# Fitting a nanobody to a BolA/IbaG family protein

A tyrosine sits on a helix of this BolA/IbaG family iron-sulfur metabolism protein, amid leucines and charged side chains. Our binder, a nanobody, faces that patch.

Target: MTPVEITALIRRALPDAHVEAFDRTGTHDHYNLKIISKGFAGLAPLDRHRLVYKALGEALDDGRLHAVELITQTPDVM

Starting nanobody: QVQLQESGGGLVQAGGSLRLSCAASGTILRNSPAGWYRQAPGKERELVASILGDGETDYADSVKGRFTISRDNAKNTVYLQMNSLKPEDTAVYYCAVLRVGPSGGRAGDFYWGQGTQVTVSS

Modelled complex:
């Protein structure tokens, strides 16, 4: 699964999301993701992670993604 | 299937301490975001502490400095150390684990334990 496809899934839930994807293993299924969105404002970190895992849920459930590690941030200017 | 078993609750005097445990079976907790929720009678369930896959923790303001969440990956267990307990901490405490990969549910749903009662007397 490519970074473009990952970004598209995340933007279904977080339309303003900026996504930086690093393929940890070169196998297109283990990523470090840094996600910046206004949609994280007011959410505890656990709820931010839940939102992203739900957005990626189909890919995680069917094995297109095996593991993701998340950094979730609000933008510098809200 | 995934089961979460909470333990360590009970009756304690104000100012006392308890340590809650949440042992998981049927899944590996390593790198799974997890948290402790509590629900007092007549109130909504509230998040009191969470631990992310990278070990970052977060706490409700009402428990900061008194409660500590931790994880022991070798034991597949999440803990809540509760110090300086107050009567207002009286609630049923629930462990929640975020589903992060293929297993018997959808990614992004929580697994929940059955809860453990904590009662803090004056």

All structures and effects on binding here are computed, not measured. Numbering runs sequentially along each chain, without an antibody scheme. Each design changes the template, the best nanobody so far.

Initially, the binder's CDR2 and framework Leu47 cover target Pro45 and Leu46. In CDR3, Leu98 lies against target His49, Arg50 and Tyr53, while Asp109 pairs with target Lys54.

## 1. Positions 106 and 110

Changing arginine 106 to lysine and phenylalanine 110 to glycine, both in CDR3, loosens predicted binding. Phe110 rests on target Leu46 and Arg50, which glycine cannot reach. Lys106 loses a glancing contact with target Asp61, and Ala107 its backbone hydrogen bond there. New contacts elsewhere apparently cannot compensate.

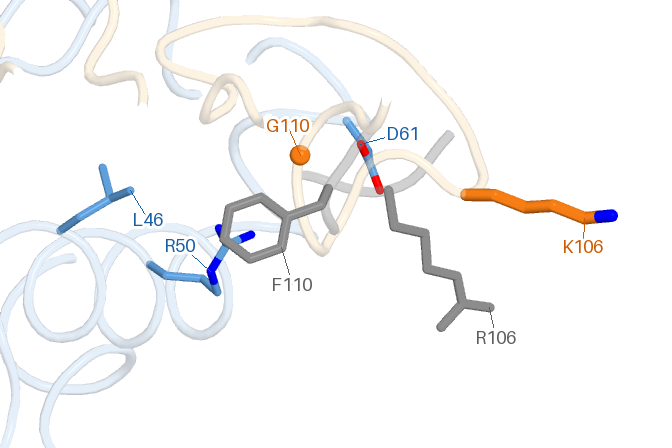
Phenylalanine 110 to glycine and arginine 106 to lysine near target Leu46, Arg50 and Asp61, with old side chains gray, new ones orange and target residues blue. In every panel, a dashed line is a polar contact in that particular model; the text follows the consensus of the predictions, so the two can differ.

## 2. Positions 50 and 107

With serine 50 to methionine in CDR2 and alanine 107 to leucine in CDR3, the modelled bond is weaker than the template's. Both larger side chains touch more of the target, but the backbone hydrogen bond from 107 to target Asp61 disappears. Binder Leu47 and Asp58 also leave target Leu46 and Pro45, suggesting that the bulk displaces existing contacts.

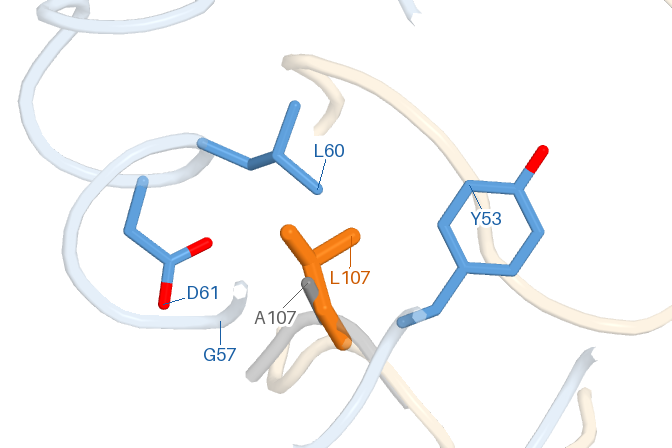
Alanine 107 to leucine beside target Tyr53, Gly57, Leu60 and Asp61.

## 3. Positions 52 and 106

Leucine 52 to phenylalanine in CDR2, with arginine 106 to threonine, likely makes a poorer binder. The ring meets target Pro45, Leu46 and His49 just as leucine does, and Thr106 adds a backbone hydrogen bond to target Asp61. These contacts don't explain the decline.

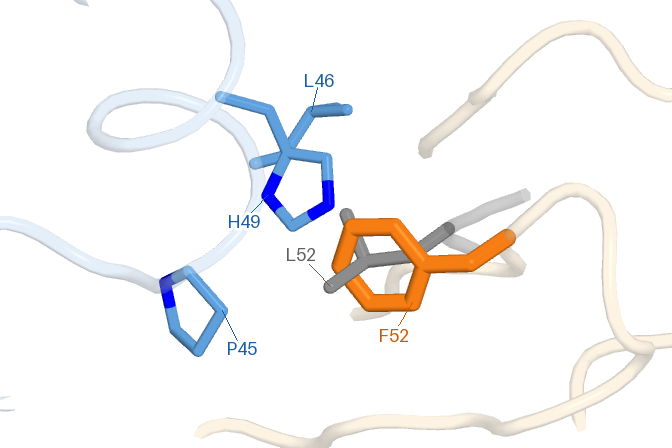
Leucine 52 to phenylalanine beside target Pro45, Leu46 and His49.

## 4. Positions 52 and 110

Leucine 52 to phenylalanine, now with phenylalanine 110 to histidine, appears to compromise predicted binding severely. No reliable placement emerges. Phe52 still docks in design 3, so suspicion falls on the combination, or on polar histidine replacing the greasy ring against target Leu46.

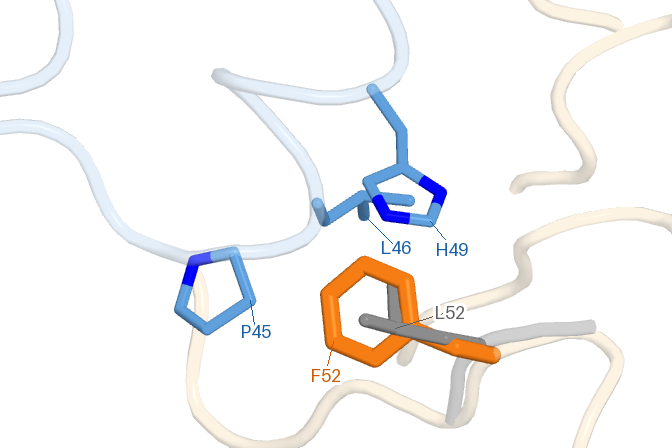
Leucine 52 to phenylalanine, laid onto the template's pose, near target Pro45, Leu46 and His49.

## 5. Positions 52 and 100

Introducing leucine 52 to serine and, in CDR3, valine 100 to threonine greatly loosens predicted binding. The nanobody finds no convincing position. Both changes swap a hydrophobic side chain for a more polar one: Leu52 covers target Pro45, Leu46 and His49, and Val100 touches target Tyr53. Either loss could matter.

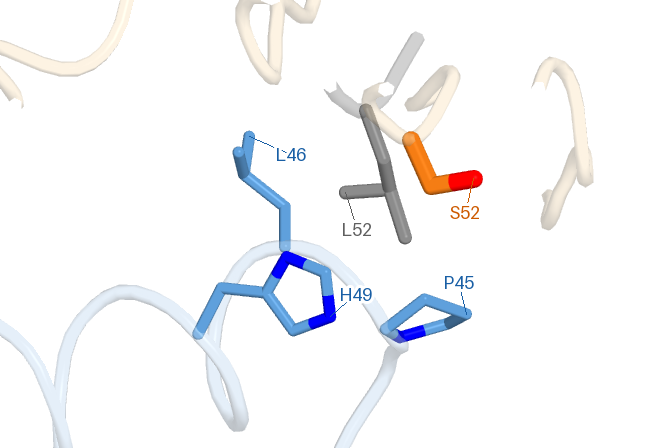
Leucine 52 to serine near target Pro45, Leu46 and His49.

## 6. Positions 29, 100 and 103

With leucine 29 to arginine in CDR1, plus valine 100 to threonine and serine 103 to arginine in CDR3, the computed bond is stronger. This becomes the template.

Arg29 hydrogen-bonds to the backbone of target His66, whereas leucine has no lasting contact. Position 103 stays unengaged. Threonine, shaped like valine, keeps the contact with target Tyr53, which points to Ser52 as the likelier problem in design 5.

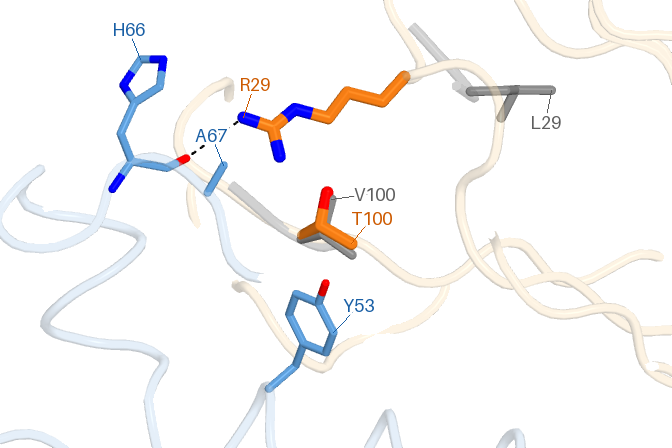
Valine 100 to threonine and leucine 29 to arginine near target Tyr53, His66 and Ala67.

## 7. Positions 53 and 110

Glycine 53 to threonine in CDR2, with phenylalanine 110 to leucine, likely gives a poorer binder. Neither residue at 53 holds on to the target. Leu110 keeps target Arg50 but leaves target Leu46, which binder Leu98 picks up. Arg106 loses a backbone hydrogen bond to target Asp61, a possible cost.

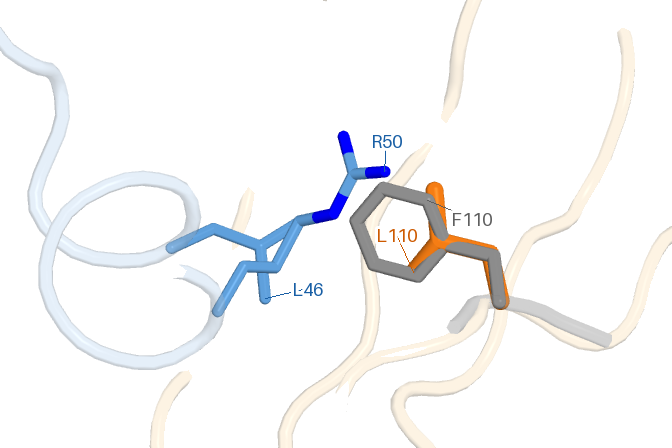
Phenylalanine 110 to leucine near target Leu46 and Arg50.

## 8. Positions 32 and 110

Serine 32 to arginine in CDR1, with phenylalanine 110 to leucine, appears to boost predicted binding. Both enter the template.

Leu110 behaves as in design 7, and Arg32, like serine, makes no steady contact. CDR3 trades hydrogen bonds: those from 106 and 107 to target Asp61 go, while the backbones of Gly105 and Arg103 engage target Asp61 and Leu60, respectively. The contrast with design 7 suggests that Leu110's company matters.

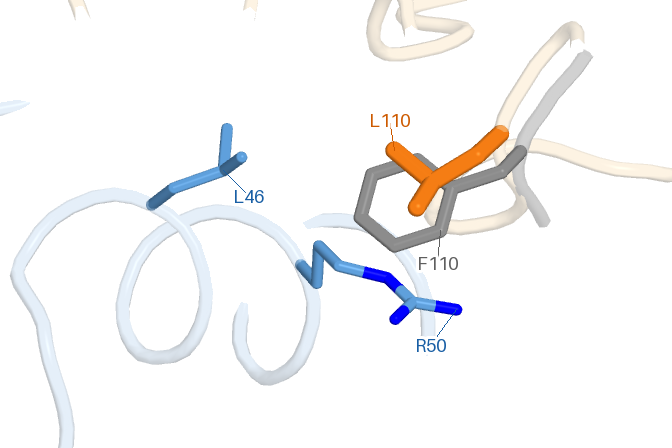
Phenylalanine 110 to leucine beside target Leu46 and Arg50.

## 9. Positions 53 and 106

Adding glycine 53 to threonine and arginine 106 to glycine tightens predicted binding, and both are carried forward. Thr53 only grazes target Glu69, and 106 has no steady contact before or after, so these contacts explain little. Glycine may let CDR3 settle more easily. In this new template, binder Arg32 forms a salt bridge with target Glu69.

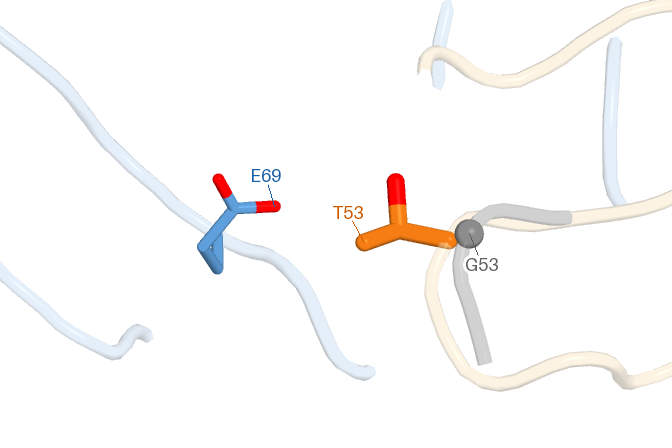
Glycine 53 to threonine near target Glu69.

## 10. Positions 35 and 102

With glycine 35 to valine in CDR1 and proline 102 to asparagine in CDR3, the modelled bond is much weaker. Valine presses on target Leu46, which glycine only brushes, but binder Leu47 and Ser50 lose their hold there. Asn102 gives up proline's contact with target His66, and Arg103's backbone bond to target Leu60 goes. Crowding and a floppier loop are both plausible causes.

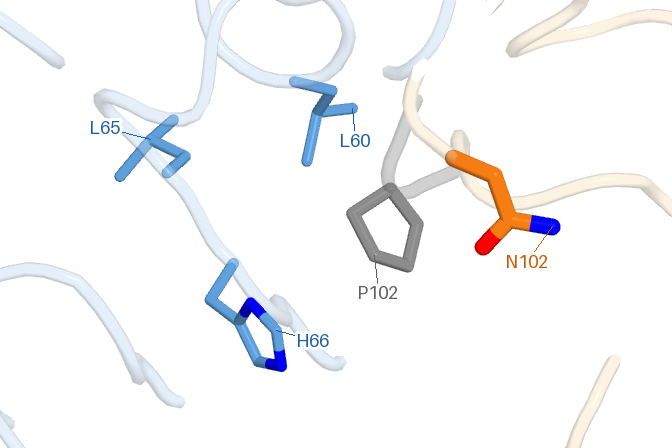
Proline 102 to asparagine near target Leu60, Leu65 and His66.

## 11. Positions 108, 109 and 110

Glycine 108 to phenylalanine, aspartate 109 to lysine and leucine 110 to isoleucine likely make a far poorer binder. No dependable complex forms in the model. In the template, Gly108's backbone hydrogen-bonds to target Arg50, Leu110 leans on that arginine, and Asp109 pairs with target Lys54. Lysine would turn that attraction into repulsion, and a ring at 108 may not fit.

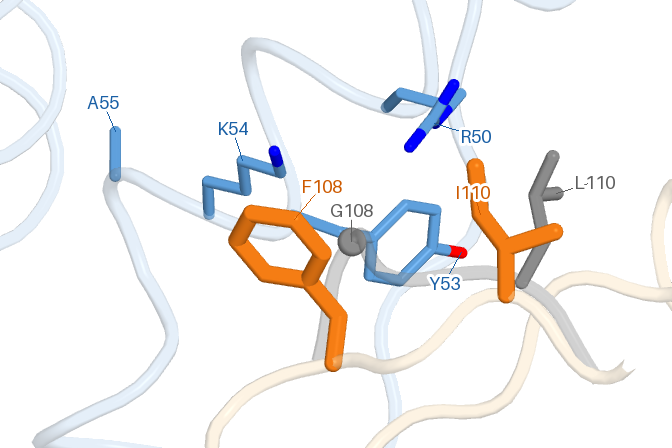
Glycine 108 to phenylalanine and leucine 110 to isoleucine, laid onto the template's pose, near target Arg50, Tyr53 and Lys54.

## 12. Positions 35, 98 and 108

Glycine 35 to serine, leucine 98 to tyrosine and glycine 108 to serine appear to damage predicted binding badly. The docking becomes uncertain. Leu98 nests among target Leu46, His49, Arg50 and Tyr53, where tyrosine may be too large. Both glycines also lie close to the target and may lack room for side chains.

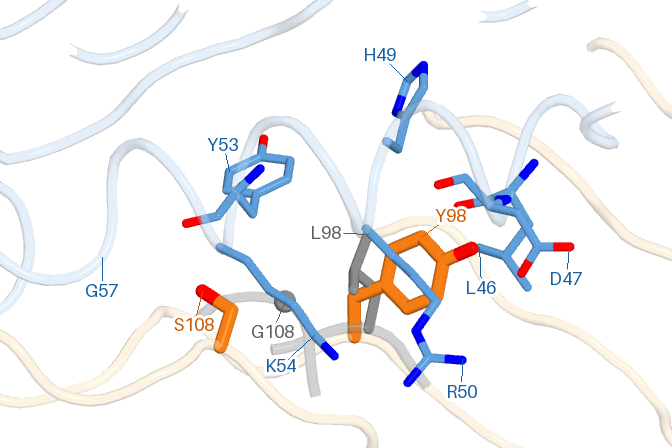
Leucine 98 to tyrosine and glycine 108 to serine, laid onto the template's pose, near target Leu46, His49, Arg50 and Tyr53.

## 13. Positions 32 and 105

Changing arginine 32 to tyrosine and, in CDR3, glycine 105 to leucine sharply loosens predicted binding. Neutral Tyr32 loses the salt bridge to target Glu69, although binder Arg29 takes it over. Leu105 merely skims target Asp61, where glycine makes a backbone hydrogen bond, perhaps because leucine bends less freely.

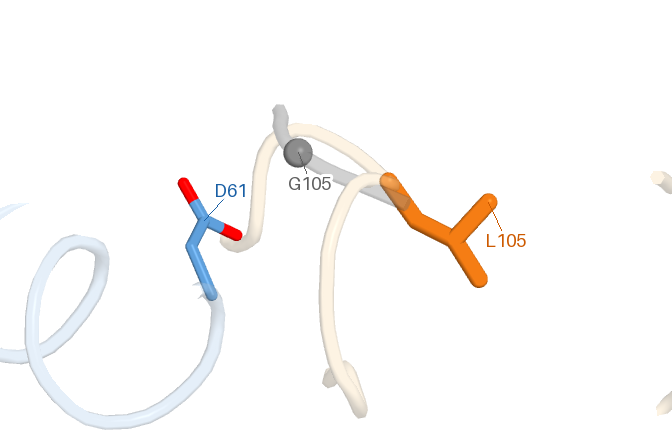
Glycine 105 to leucine near target Asp61.

## 14. Positions 98 and 108

With leucine 98 to histidine and glycine 108 to threonine, the computed bond is far weaker. No trustworthy arrangement appears. Histidine puts a polar ring into leucine's snug seat by target Tyr53, and branched threonine could disturb the backbone bond to target Arg50. The two effects cannot be separated.

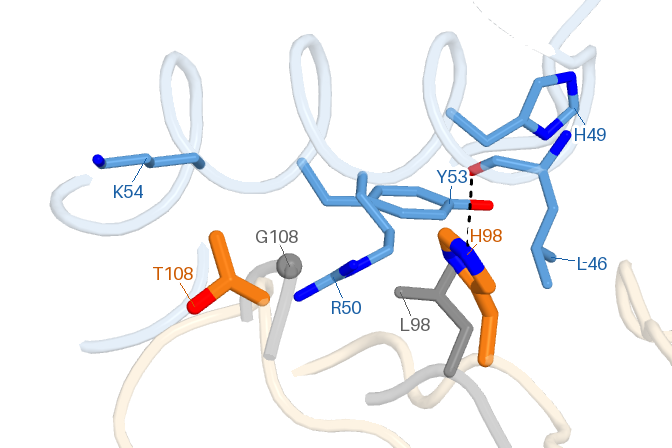
Leucine 98 to histidine and glycine 108 to threonine near target Leu46, His49, Arg50 and Tyr53.

## 15. Positions 32 and 110

Arginine 32 to threonine, with leucine 110 to phenylalanine, likely yields a much poorer binder. Phe110 regains target Leu46 as binder Leu98 loses it. The salt bridge to target Glu69 disappears, as do Pro102's contact with target His66 and Arg103's backbone bond to target Leu60. Earlier templates accommodate Phe110, so this result and design 13 suggest that Arg32 matters.

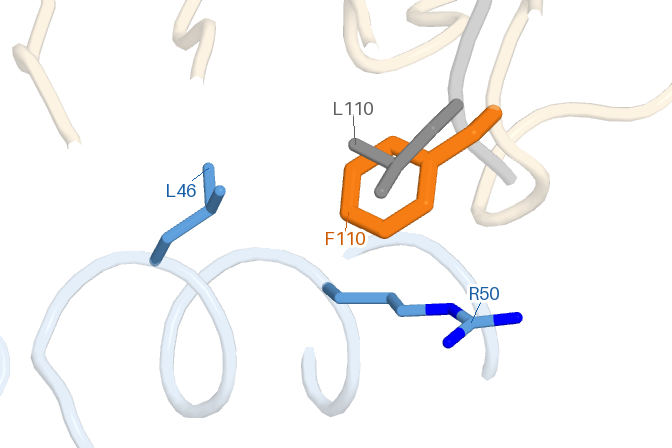
Leucine 110 to phenylalanine beside target Leu46 and Arg50.

## 16. Positions 98 and 103

Leucine 98 to tyrosine, with arginine 103 to phenylalanine, appears to compromise predicted binding heavily. The model cannot place the nanobody with confidence. Arg103 hydrogen-bonds to the backbones of target Leu60 and Asp61, and phenylalanine's side chain offers no donor. Every ring tried at 98 accompanies an uncertain complex, though never as the only change.

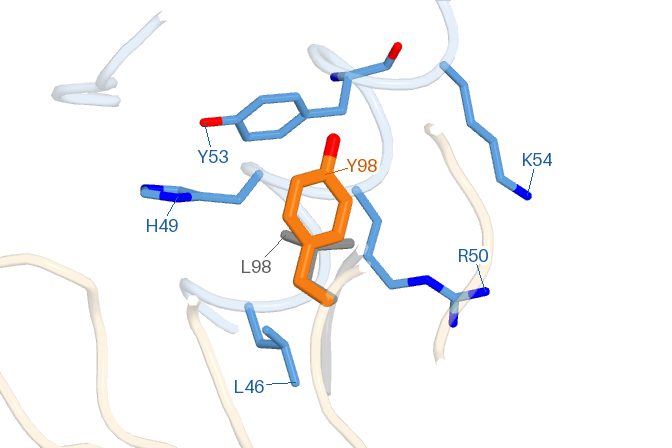
Leucine 98 to tyrosine, laid onto the template's pose, near target Leu46, His49, Arg50 and Tyr53.

## What this target wants

Design 9 is the best overall, with a confidently modelled interface and far better predicted binding than the start. It carries Arg29, Arg32, Thr53, Thr100, Arg103, Gly106 and Leu110.

Final nanobody: QVQLQESGGGLVQAGGSLRLSCAASGTIRRNRPAGWYRQAPGKERELVASILTDGETDYADSVKGRFTISRDNAKNTVYLQMNSLKPEDTAVYYCAVLRTGPRGGGAGDLYWGQGTQVTVSS

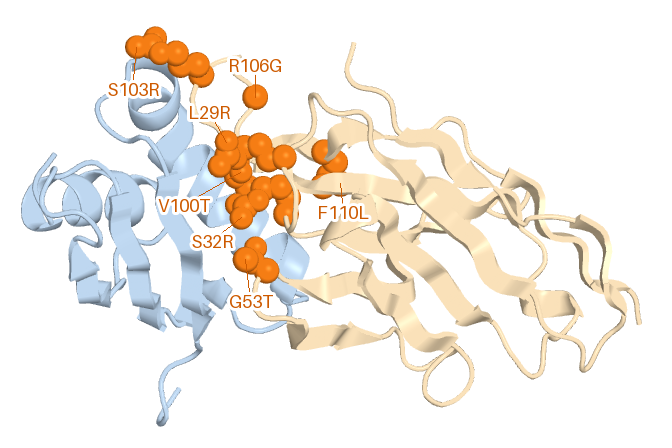
The final complex, with the target pale blue, the binder pale orange and side chains that differ from the start as orange spheres.

The predictions favor a core of medium-sized aliphatic side chains: binder Leu98 among target Leu46, His49, Arg50 and Tyr53, Leu52 against target Pro45 and His49, and Leu110 on target Arg50. A compact threonine or valine at 100 suits target Tyr53.

Around that core, they favor complementary charges, with binder Arg32 facing target Glu69 and Asp109 facing target Lys54. CDR3 does best with Pro102 on target His66, Arg103 bonding to the target's backbone, and glycines at 105 and 108 offering their backbones to target Asp61 and Arg50.

The predictions disfavor rings at binder positions 52 and 98, glycine or histidine at 110, extra bulk at 35, 50, 105, 107 or 108, and breaking either salt bridge. Since every design combines changes, each of these preferences remains an inference.